The target is the cytotoxic translational repressor of a toxin-antitoxin stability system from Streptomyces, possibly a single domain of it.

Target sequence: MTYELIVPPSIQRQIAGFPVGDQAELIAFFDRLPDECEQITEPRGLEVPDSPVRMRIKGLSRLVVTVLLNDTTITVTVIEITEPHGD

Starting nanobody, numbered sequentially along the chain: EVQLVESGGGLVQPGGSLRLSCAASGFTFSSRAMHWVRQAPGKGLEWIGRISSRGYTTYAPSLKSLVTISRDNSKNTLYLQMNSLRAEDTATYYCVRGLFLRGGFLGAHWGQGTTVTVSS

The predicted pose of the binder on its target:
Amino acid sequence: MTYELIVPPSIQRQIAGFPVGDQAELIAFFDRLPDECEQITEPRGLEVPDSPVRMRIKGLSRLVVTVLLNDTTITVTVIEITEPHGD
Amino acid sequence: EVQLVESGGGLVQPGGSLRLSCAASGFTFSSRAMHWVRQAPGKGLEWIGRISSRGYTTYAPSLKSLVTISRDNSKNTLYLQMNSLRAEDTATYYCVRGLFLRGGFLGAHWGQGTTVTVSS
Repeated sequence: MTYELIVPPSIQRQIAGFPVGDQAELIAFFDRLPDECEQITEPRGLEVPDSPVRMRIKGLSRLVVTVLLNDTTITVTVIEITEPHGD
Repeated sequence: EVQLVESGGGLVQPGGSLRLSCAASGFTFSSRAMHWVRQAPGKGLEWIGRISSRGYTTYAPSLKSLVTISRDNSKNTLYLQMNSLRAEDTATYYCVRGLFLRGGFLGAHWGQGTTVTVSS
């Protein structure tokens, strides 16, 4: 099943502010989301059985990406990109 | 350096078939989705379709029955097979690496294009 990838304008602006290496890593990860979103992300908490809406997370080298899968609309939306505290 | 080089364009008669190739270098081709886009003379860009790194295809609805996108990861090559060609398929065809979103591509790298002319 192929999901439609949605990257909101606010997230696109946030991405543009990251170093080039982080941008490249994000783009490569996003490239896989339409066809592989369930395989490459993990639940960000308890997933409710039969709920069409699922929150998923992926840790990259410096950044953590949160996505929302909607099985009614067949979309995967990037809703948050964060930098964990501490090095 | 990312490079995408299309080839295989030329003159074809209506009803004919043609296969375009895109040779990729400078990145891990097998890990990236790839796209075909075309531009008819004097017109805007038209997205044709994509193929994921794992071979899943998605096409523009109007072209779904006329084209097939494939890839050979061992040759770093993307293909576009076009059948039953019509004059309206006359365009420059580009391969593209990037995220196809509403409103266009994010992070796109484009080839130089190869020109297909369909004329009797």

Nothing here is measured in the lab: every structure and every outcome is a computational prediction.

The first candidate combines p.Arg50Tyr and p.Ser53Asn in the nanobody's CDR2, and it ranks far lower than the starting design. Arg50 lies against the target's Pro34 and forms a salt bridge with its Asp35, while Ser53 only grazes target Glu36. The mutant cannot be placed reliably on the target. Losing the charge pair is the likelier cause, although the two mutations are not separated here.

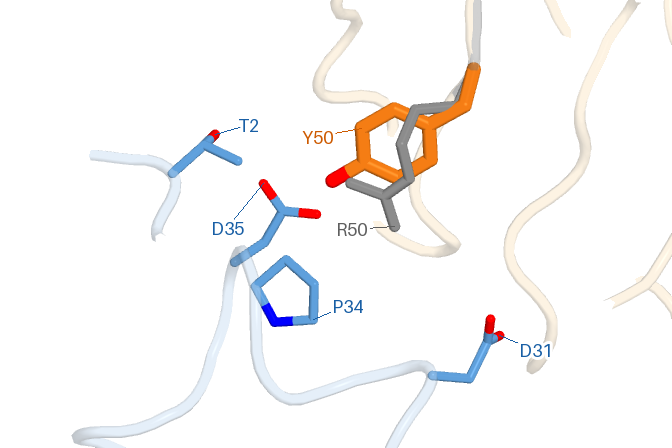
Close-up of p.Arg50Tyr laid onto the earlier design's pose, with the old side chain gray, the new one orange, and target Thr2, Asp31, Pro34 and Asp35 blue. Here and below, any dashes link polar atoms that lie close in one sampled model; a bond that most other predictions lack is treated as absent in the text.

With p.Leu99Val in CDR3, predicted binding is much stronger, and this candidate becomes the running best. Leu99 rests on Ile27, Phe30 and Asp31, in a helical part of the target. Valine, one carbon shorter, gives up Ile27 but keeps the other two, and the binder's Leu106 now reaches Phe30 as well. My reading is that the smaller side chain lets the loop settle more snugly onto this hydrophobic patch.

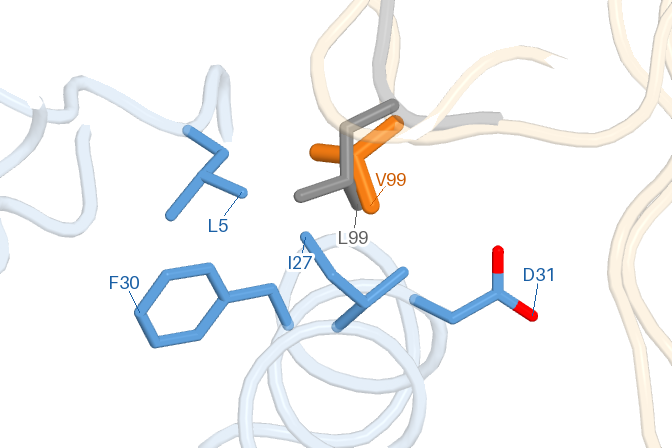
The p.Leu99Val mutation beside target Leu5, Ile27, Phe30 and Asp31.

Back in CDR2, p.Arg54Tyr is predicted to be tolerated, ranking about level with the running best. Arg54 both leans on target Glu36 and pairs with its charge. Tyrosine keeps the packing without the salt bridge, and the binder's Tyr56 loses its contact with target Asp35. This particular charge pair therefore looks dispensable, but the swap gains nothing and Arg54 stays.

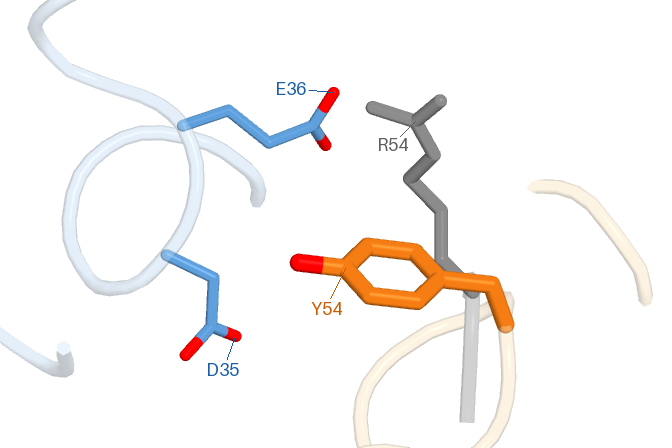
The p.Arg54Tyr mutation with target Asp35 and Glu36.

The CDR3 mutation p.Gly98Arg is predicted to weaken binding severely. Gly98 makes only glancing contact with target Asp31, and one might expect an arginine to find that acid, yet no convincing complex emerges. The contacts do not explain this. Possibly the loop has no room for a side chain here, or needs a backbone conformation that glycine adopts easily.

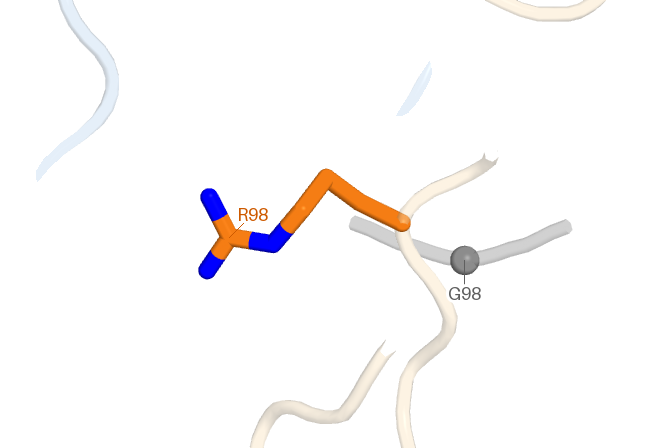
The p.Gly98Arg mutation, with no target residue near enough to be drawn.

A candidate carrying p.Leu101His and p.Arg102His ranks lower than the running best. This part of CDR3 meets the strand near the target's N-terminus. His101 lies on target Leu5 and Val7 as leucine does, while His102 replaces the salt bridge to Glu4 with a hydrogen bond and adds a main-chain hydrogen bond to Leu5.

The packing also shifts elsewhere. Binder Val99 picks up target Ile27, binder Leu106 leaves Ile27 for Val7 and Gln12, and binder Arg54 no longer rests against target Glu36. The new contacts apparently fail to repay the lost charge pair or the more polar side chain at 101, though the cost cannot be divided between the mutations.

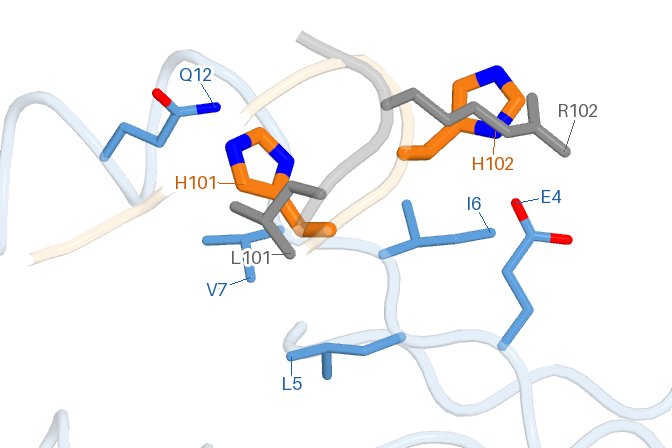
The p.Leu101His and p.Arg102His mutations with target Glu4, Leu5, Ile6, Val7 and Gln12.

On its own, p.Arg102Asn gives weaker predicted binding. Arginine reaches target Glu4 with a long, positively charged side chain, whereas the short, neutral asparagine holds no lasting contact with the target. With nothing else mutated, this is cleaner evidence that the salt bridge to Glu4 contributes.

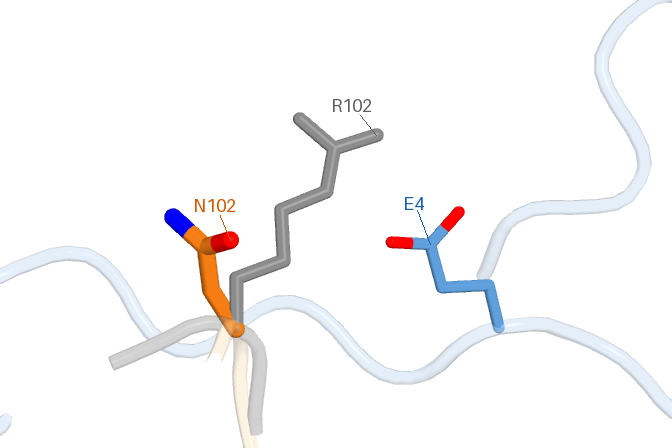
The p.Arg102Asn mutation and target Glu4.

Together, p.Ser53Thr and p.Arg102Tyr are predicted to be very damaging. Ser53 is only at the fringe of target Glu36, while Arg102 supplies the charge opposite Glu4. The double mutant has no dependable binding position, so there are no new contacts to read. I suspect the missing arginine, but an effect of threonine on CDR2 cannot be excluded.

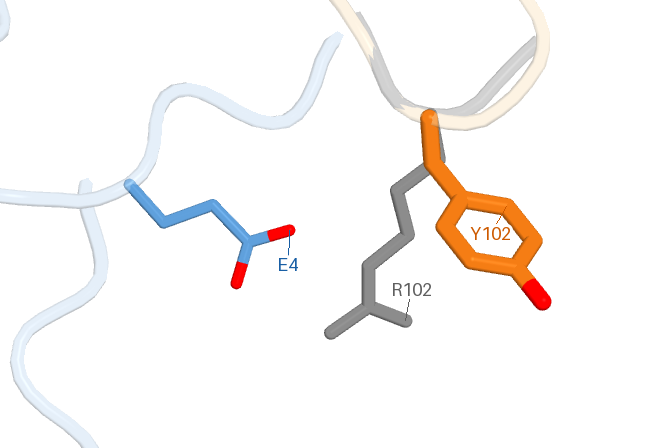
The p.Arg102Tyr mutation laid onto the earlier design's pose, with target Glu4.

Pairing p.Arg50Lys with p.Arg102His yields a candidate that ranks far lower. In the running best, Arg50 does three jobs on the target: it pairs with Asp35, lies against Pro34 and donates a hydrogen bond to the backbone of Asp31. Lysine keeps the charge but lacks the broad guanidinium group that can serve several partners, and histidine is a mostly neutral replacement opposite target Glu4. The modelled complex becomes uncertain, and either mutation or both may be responsible.

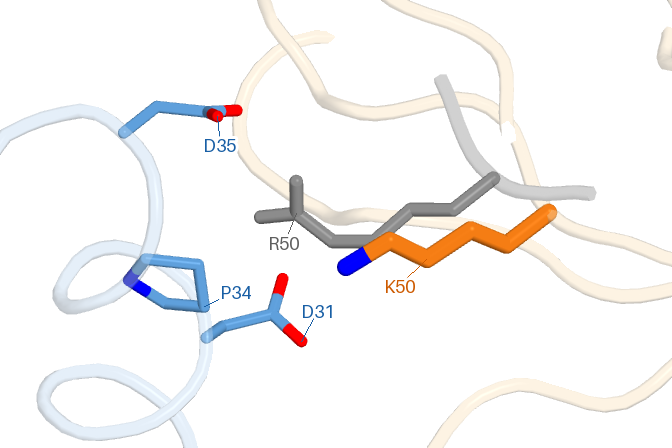
The p.Arg50Lys mutation with target Asp31, Pro34 and Asp35.

In CDR1, p.Arg32Asn makes predicted binding much weaker. The binder's Arg32 lies along target Asp31 and forms a salt bridge with it, and with asparagine there the nanobody finds no well-defined seat. Asparagine has neither the reach nor the charge of arginine, which suggests that this pairing is one of the anchors of the interface.

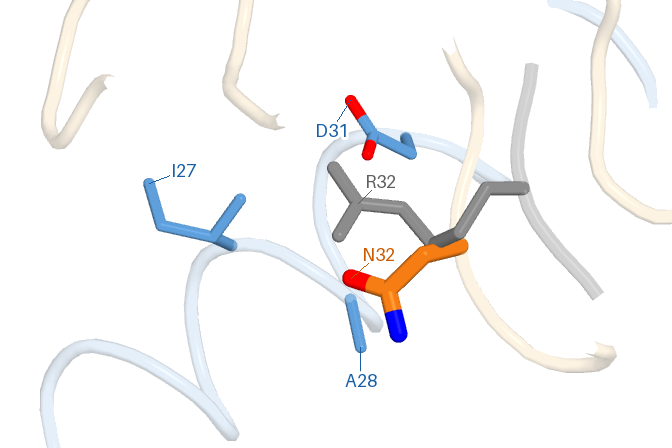
The p.Arg32Asn mutation near target Ile27, Ala28 and Asp31.

The next candidate, p.Gly98Asn, ranks far below the running best. Glycine's marginal contact with target Asp31 offers little to lose, yet the mutant cannot be positioned with confidence. Since a modest neutral side chain fares badly just as a long charged one does, I infer that CDR3 depends on glycine's small size or backbone freedom.

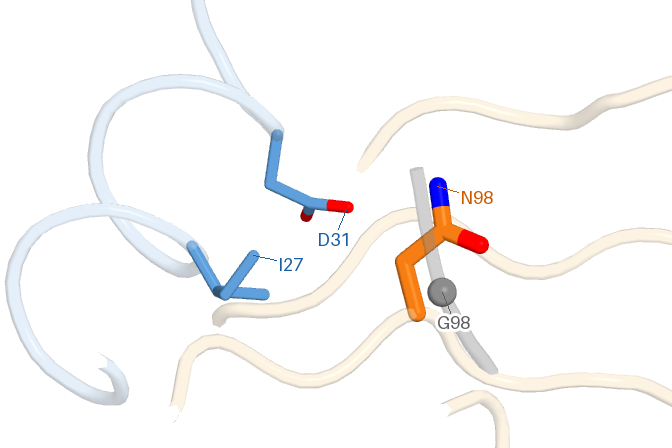
The p.Gly98Asn mutation superposed on the earlier design's pose, with target Ile27 and Asp31.

In CDR2, p.Ser52Gly is predicted to be advantageous, and it joins Val99 in the running best. Serine and glycine alike only skim target Asp35, and the binder's Arg50 actually loses its hydrogen bond to the backbone of target Asp31. The contacts therefore do not account for the gain. Extra flexibility in the loop could help, but that is a guess.

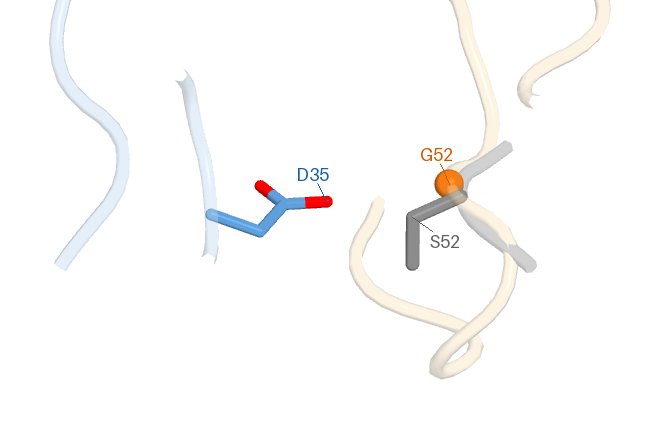
The p.Ser52Gly mutation next to target Asp35.

Predicted binding is much weaker with p.Arg50Leu. Arg50 still forms its salt bridge with target Asp35 in the running best, and leucine, which offers a carboxylate nothing, leaves no trustworthy model of the complex. This single mutation isolates position 50 as important. Charge is the natural explanation, although whether lysine would suffice is open, because it appears only alongside another mutation.

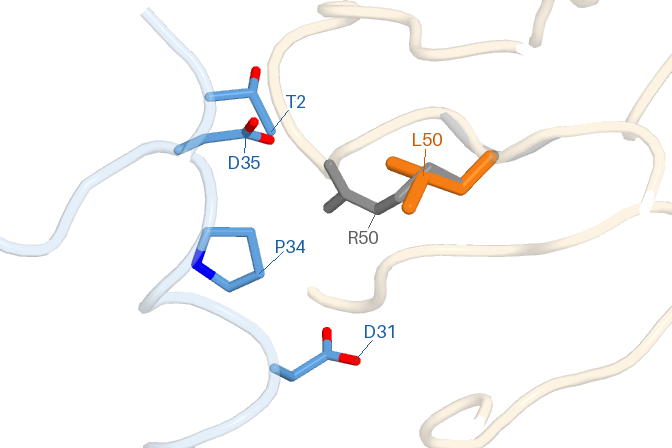
The p.Arg50Leu mutation laid onto the earlier design's pose, with target Thr2, Asp31, Pro34 and Asp35.

The candidate with p.Ser31Pro and p.Val99Leu ranks far lower. The binder's Ser31 hardly meets the target's Asp31, while Val99 sits on target Phe30 and Asp31; with both replaced, the nanobody's placement is unresolved. The result agrees with the earlier preference for valine over leucine, but proline could also distort CDR1 right beside the binder's Arg32.

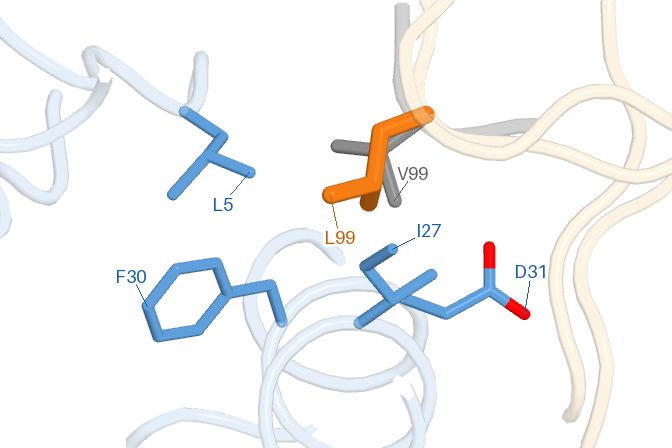
The p.Val99Leu mutation with target Leu5, Ile27, Phe30 and Asp31.

The CDR2 mutation p.Tyr56Arg is predicted to be strongly damaging. Tyr56 rests against target Asp35. Arginine keeps that contact, adds packing and a backbone hydrogen bond at target Met1, and the binder's Arg50 regains its bond to the backbone of target Asp31. These added contacts leave the drop unexplained. Perhaps the aromatic ring fits better, and a hold on a potentially mobile chain terminus is worth little.

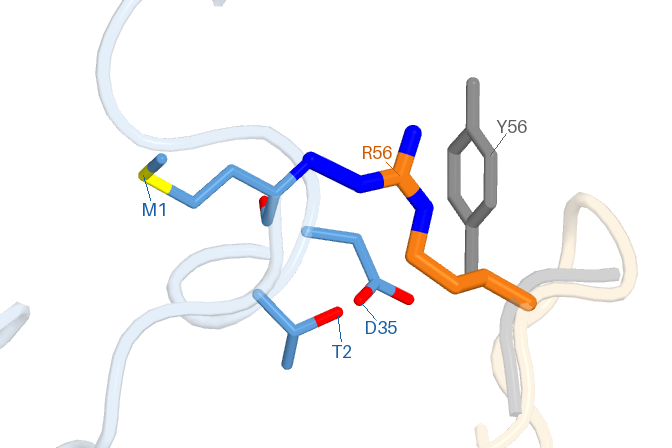
The p.Tyr56Arg mutation with target Met1, Thr2 and Asp35.

Made alone, p.Arg102Tyr is predicted to weaken binding greatly. The salt bridge to target Glu4 disappears, and the tyrosine ring finds no stable partner in its place. Every candidate that replaces Arg102, whether with histidine, asparagine or tyrosine, ranks lower, consistent with a need for a long, positively charged side chain there.

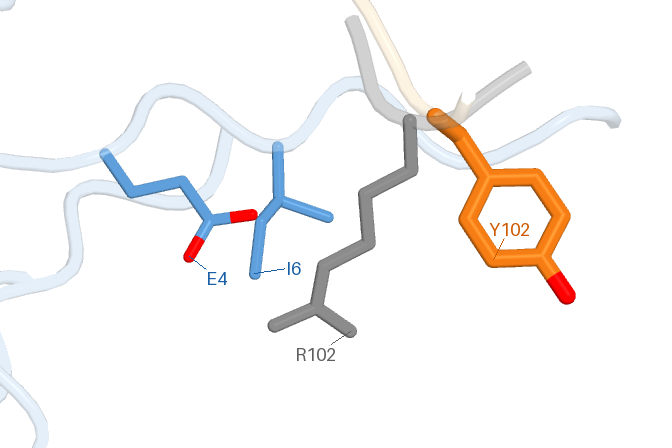
The p.Arg102Tyr mutation with target Glu4 and Ile6.

Combining p.Ser31Asp with p.Leu101Ile is predicted to strengthen binding, and both mutations pass into the running best. The binder's new Asp31, like the serine before it, scarcely contacts the target's Asp31. Ile101 keeps leucine's contacts with target Leu5 and Val7 and adds Gln12, while the binder's Leu106 gains Val7 and Gln12 too. Better CDR3 packing around the β-branched isoleucine is a plausible reason, but neither mutation is tested alone, so the credit belongs to the pair.

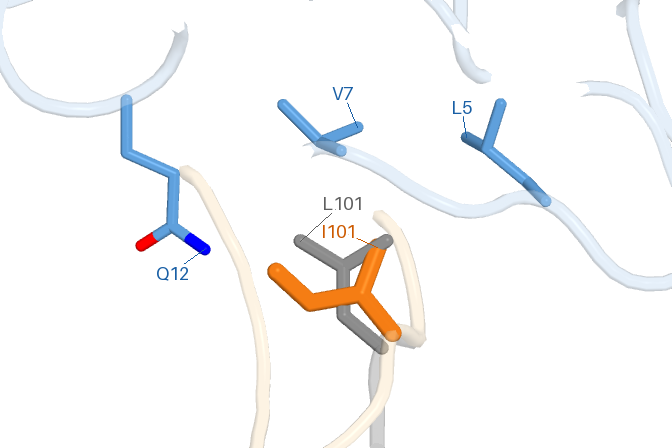
The p.Leu101Ile mutation with target Leu5, Val7 and Gln12.

With p.Val99Tyr, the candidate ranks far lower than the running best. Valine fits against target Phe30 and Asp31, whereas the tyrosine variant gives no reliable arrangement of the two proteins. Taken with the results for leucine, this suggests a tight space against the helix that suits a compact side chain.

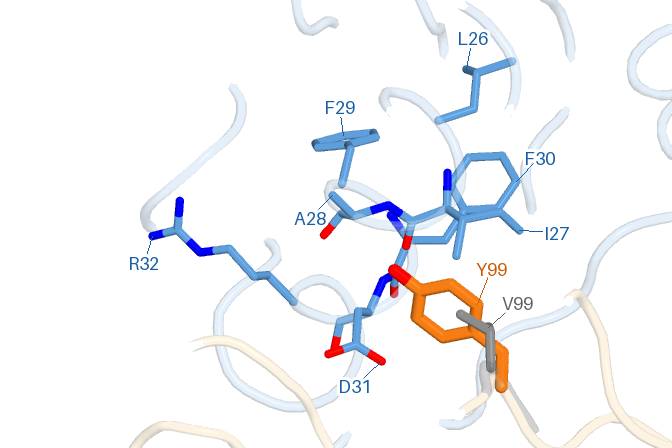
The p.Val99Tyr mutation laid onto the earlier design's pose, with target residues Leu26 through Arg32.

The best design overall carries p.Ser31Asp, p.Ser52Gly, p.Leu99Val and p.Leu101Ile. It ranks far higher than the starting nanobody, and its interface is predicted with confidence.

Final sequence: EVQLVESGGGLVQPGGSLRLSCAASGFTFSDRAMHWVRQAPGKGLEWIGRIGSRGYTTYAPSLKSLVTISRDNSKNTLYLQMNSLRAEDTATYYCVRGVFIRGGFLGAHWGQGTTVTVSS

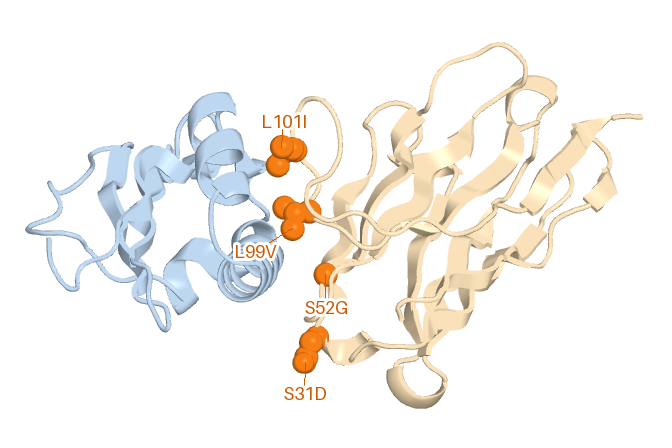
The whole final complex, with the target pale blue, the binder pale orange and the side chains that differ from the start as orange spheres.

Against this target, the predictions favor a binder that meets three acidic residues with arginines: Arg32 on target Asp31, Arg50 on target Asp35 and Arg102 on target Glu4. The salt bridge from binder Arg54 to target Glu36 seems less important, since tyrosine does about as well. Positive charge is not favored everywhere, and at binder position 56 tyrosine is much preferred to arginine against Asp35.

For the hydrophobic contacts, the predictions favor closely fitting aliphatic side chains in CDR3. Val99 sits on target Phe30, and Ile101, favored together with aspartate at binder position 31, covers target Leu5, Val7 and Gln12. The binder's Leu106, which is never varied, spans target Val7, Gln12, Ile27 and Phe30. Glycine is preferred at binder positions 52 and 98 despite making little contact. The things to avoid are removing any of the three key arginines, enlarging residue 99, adding a side chain at 98, and assuming that extra contacts must mean stronger predicted binding.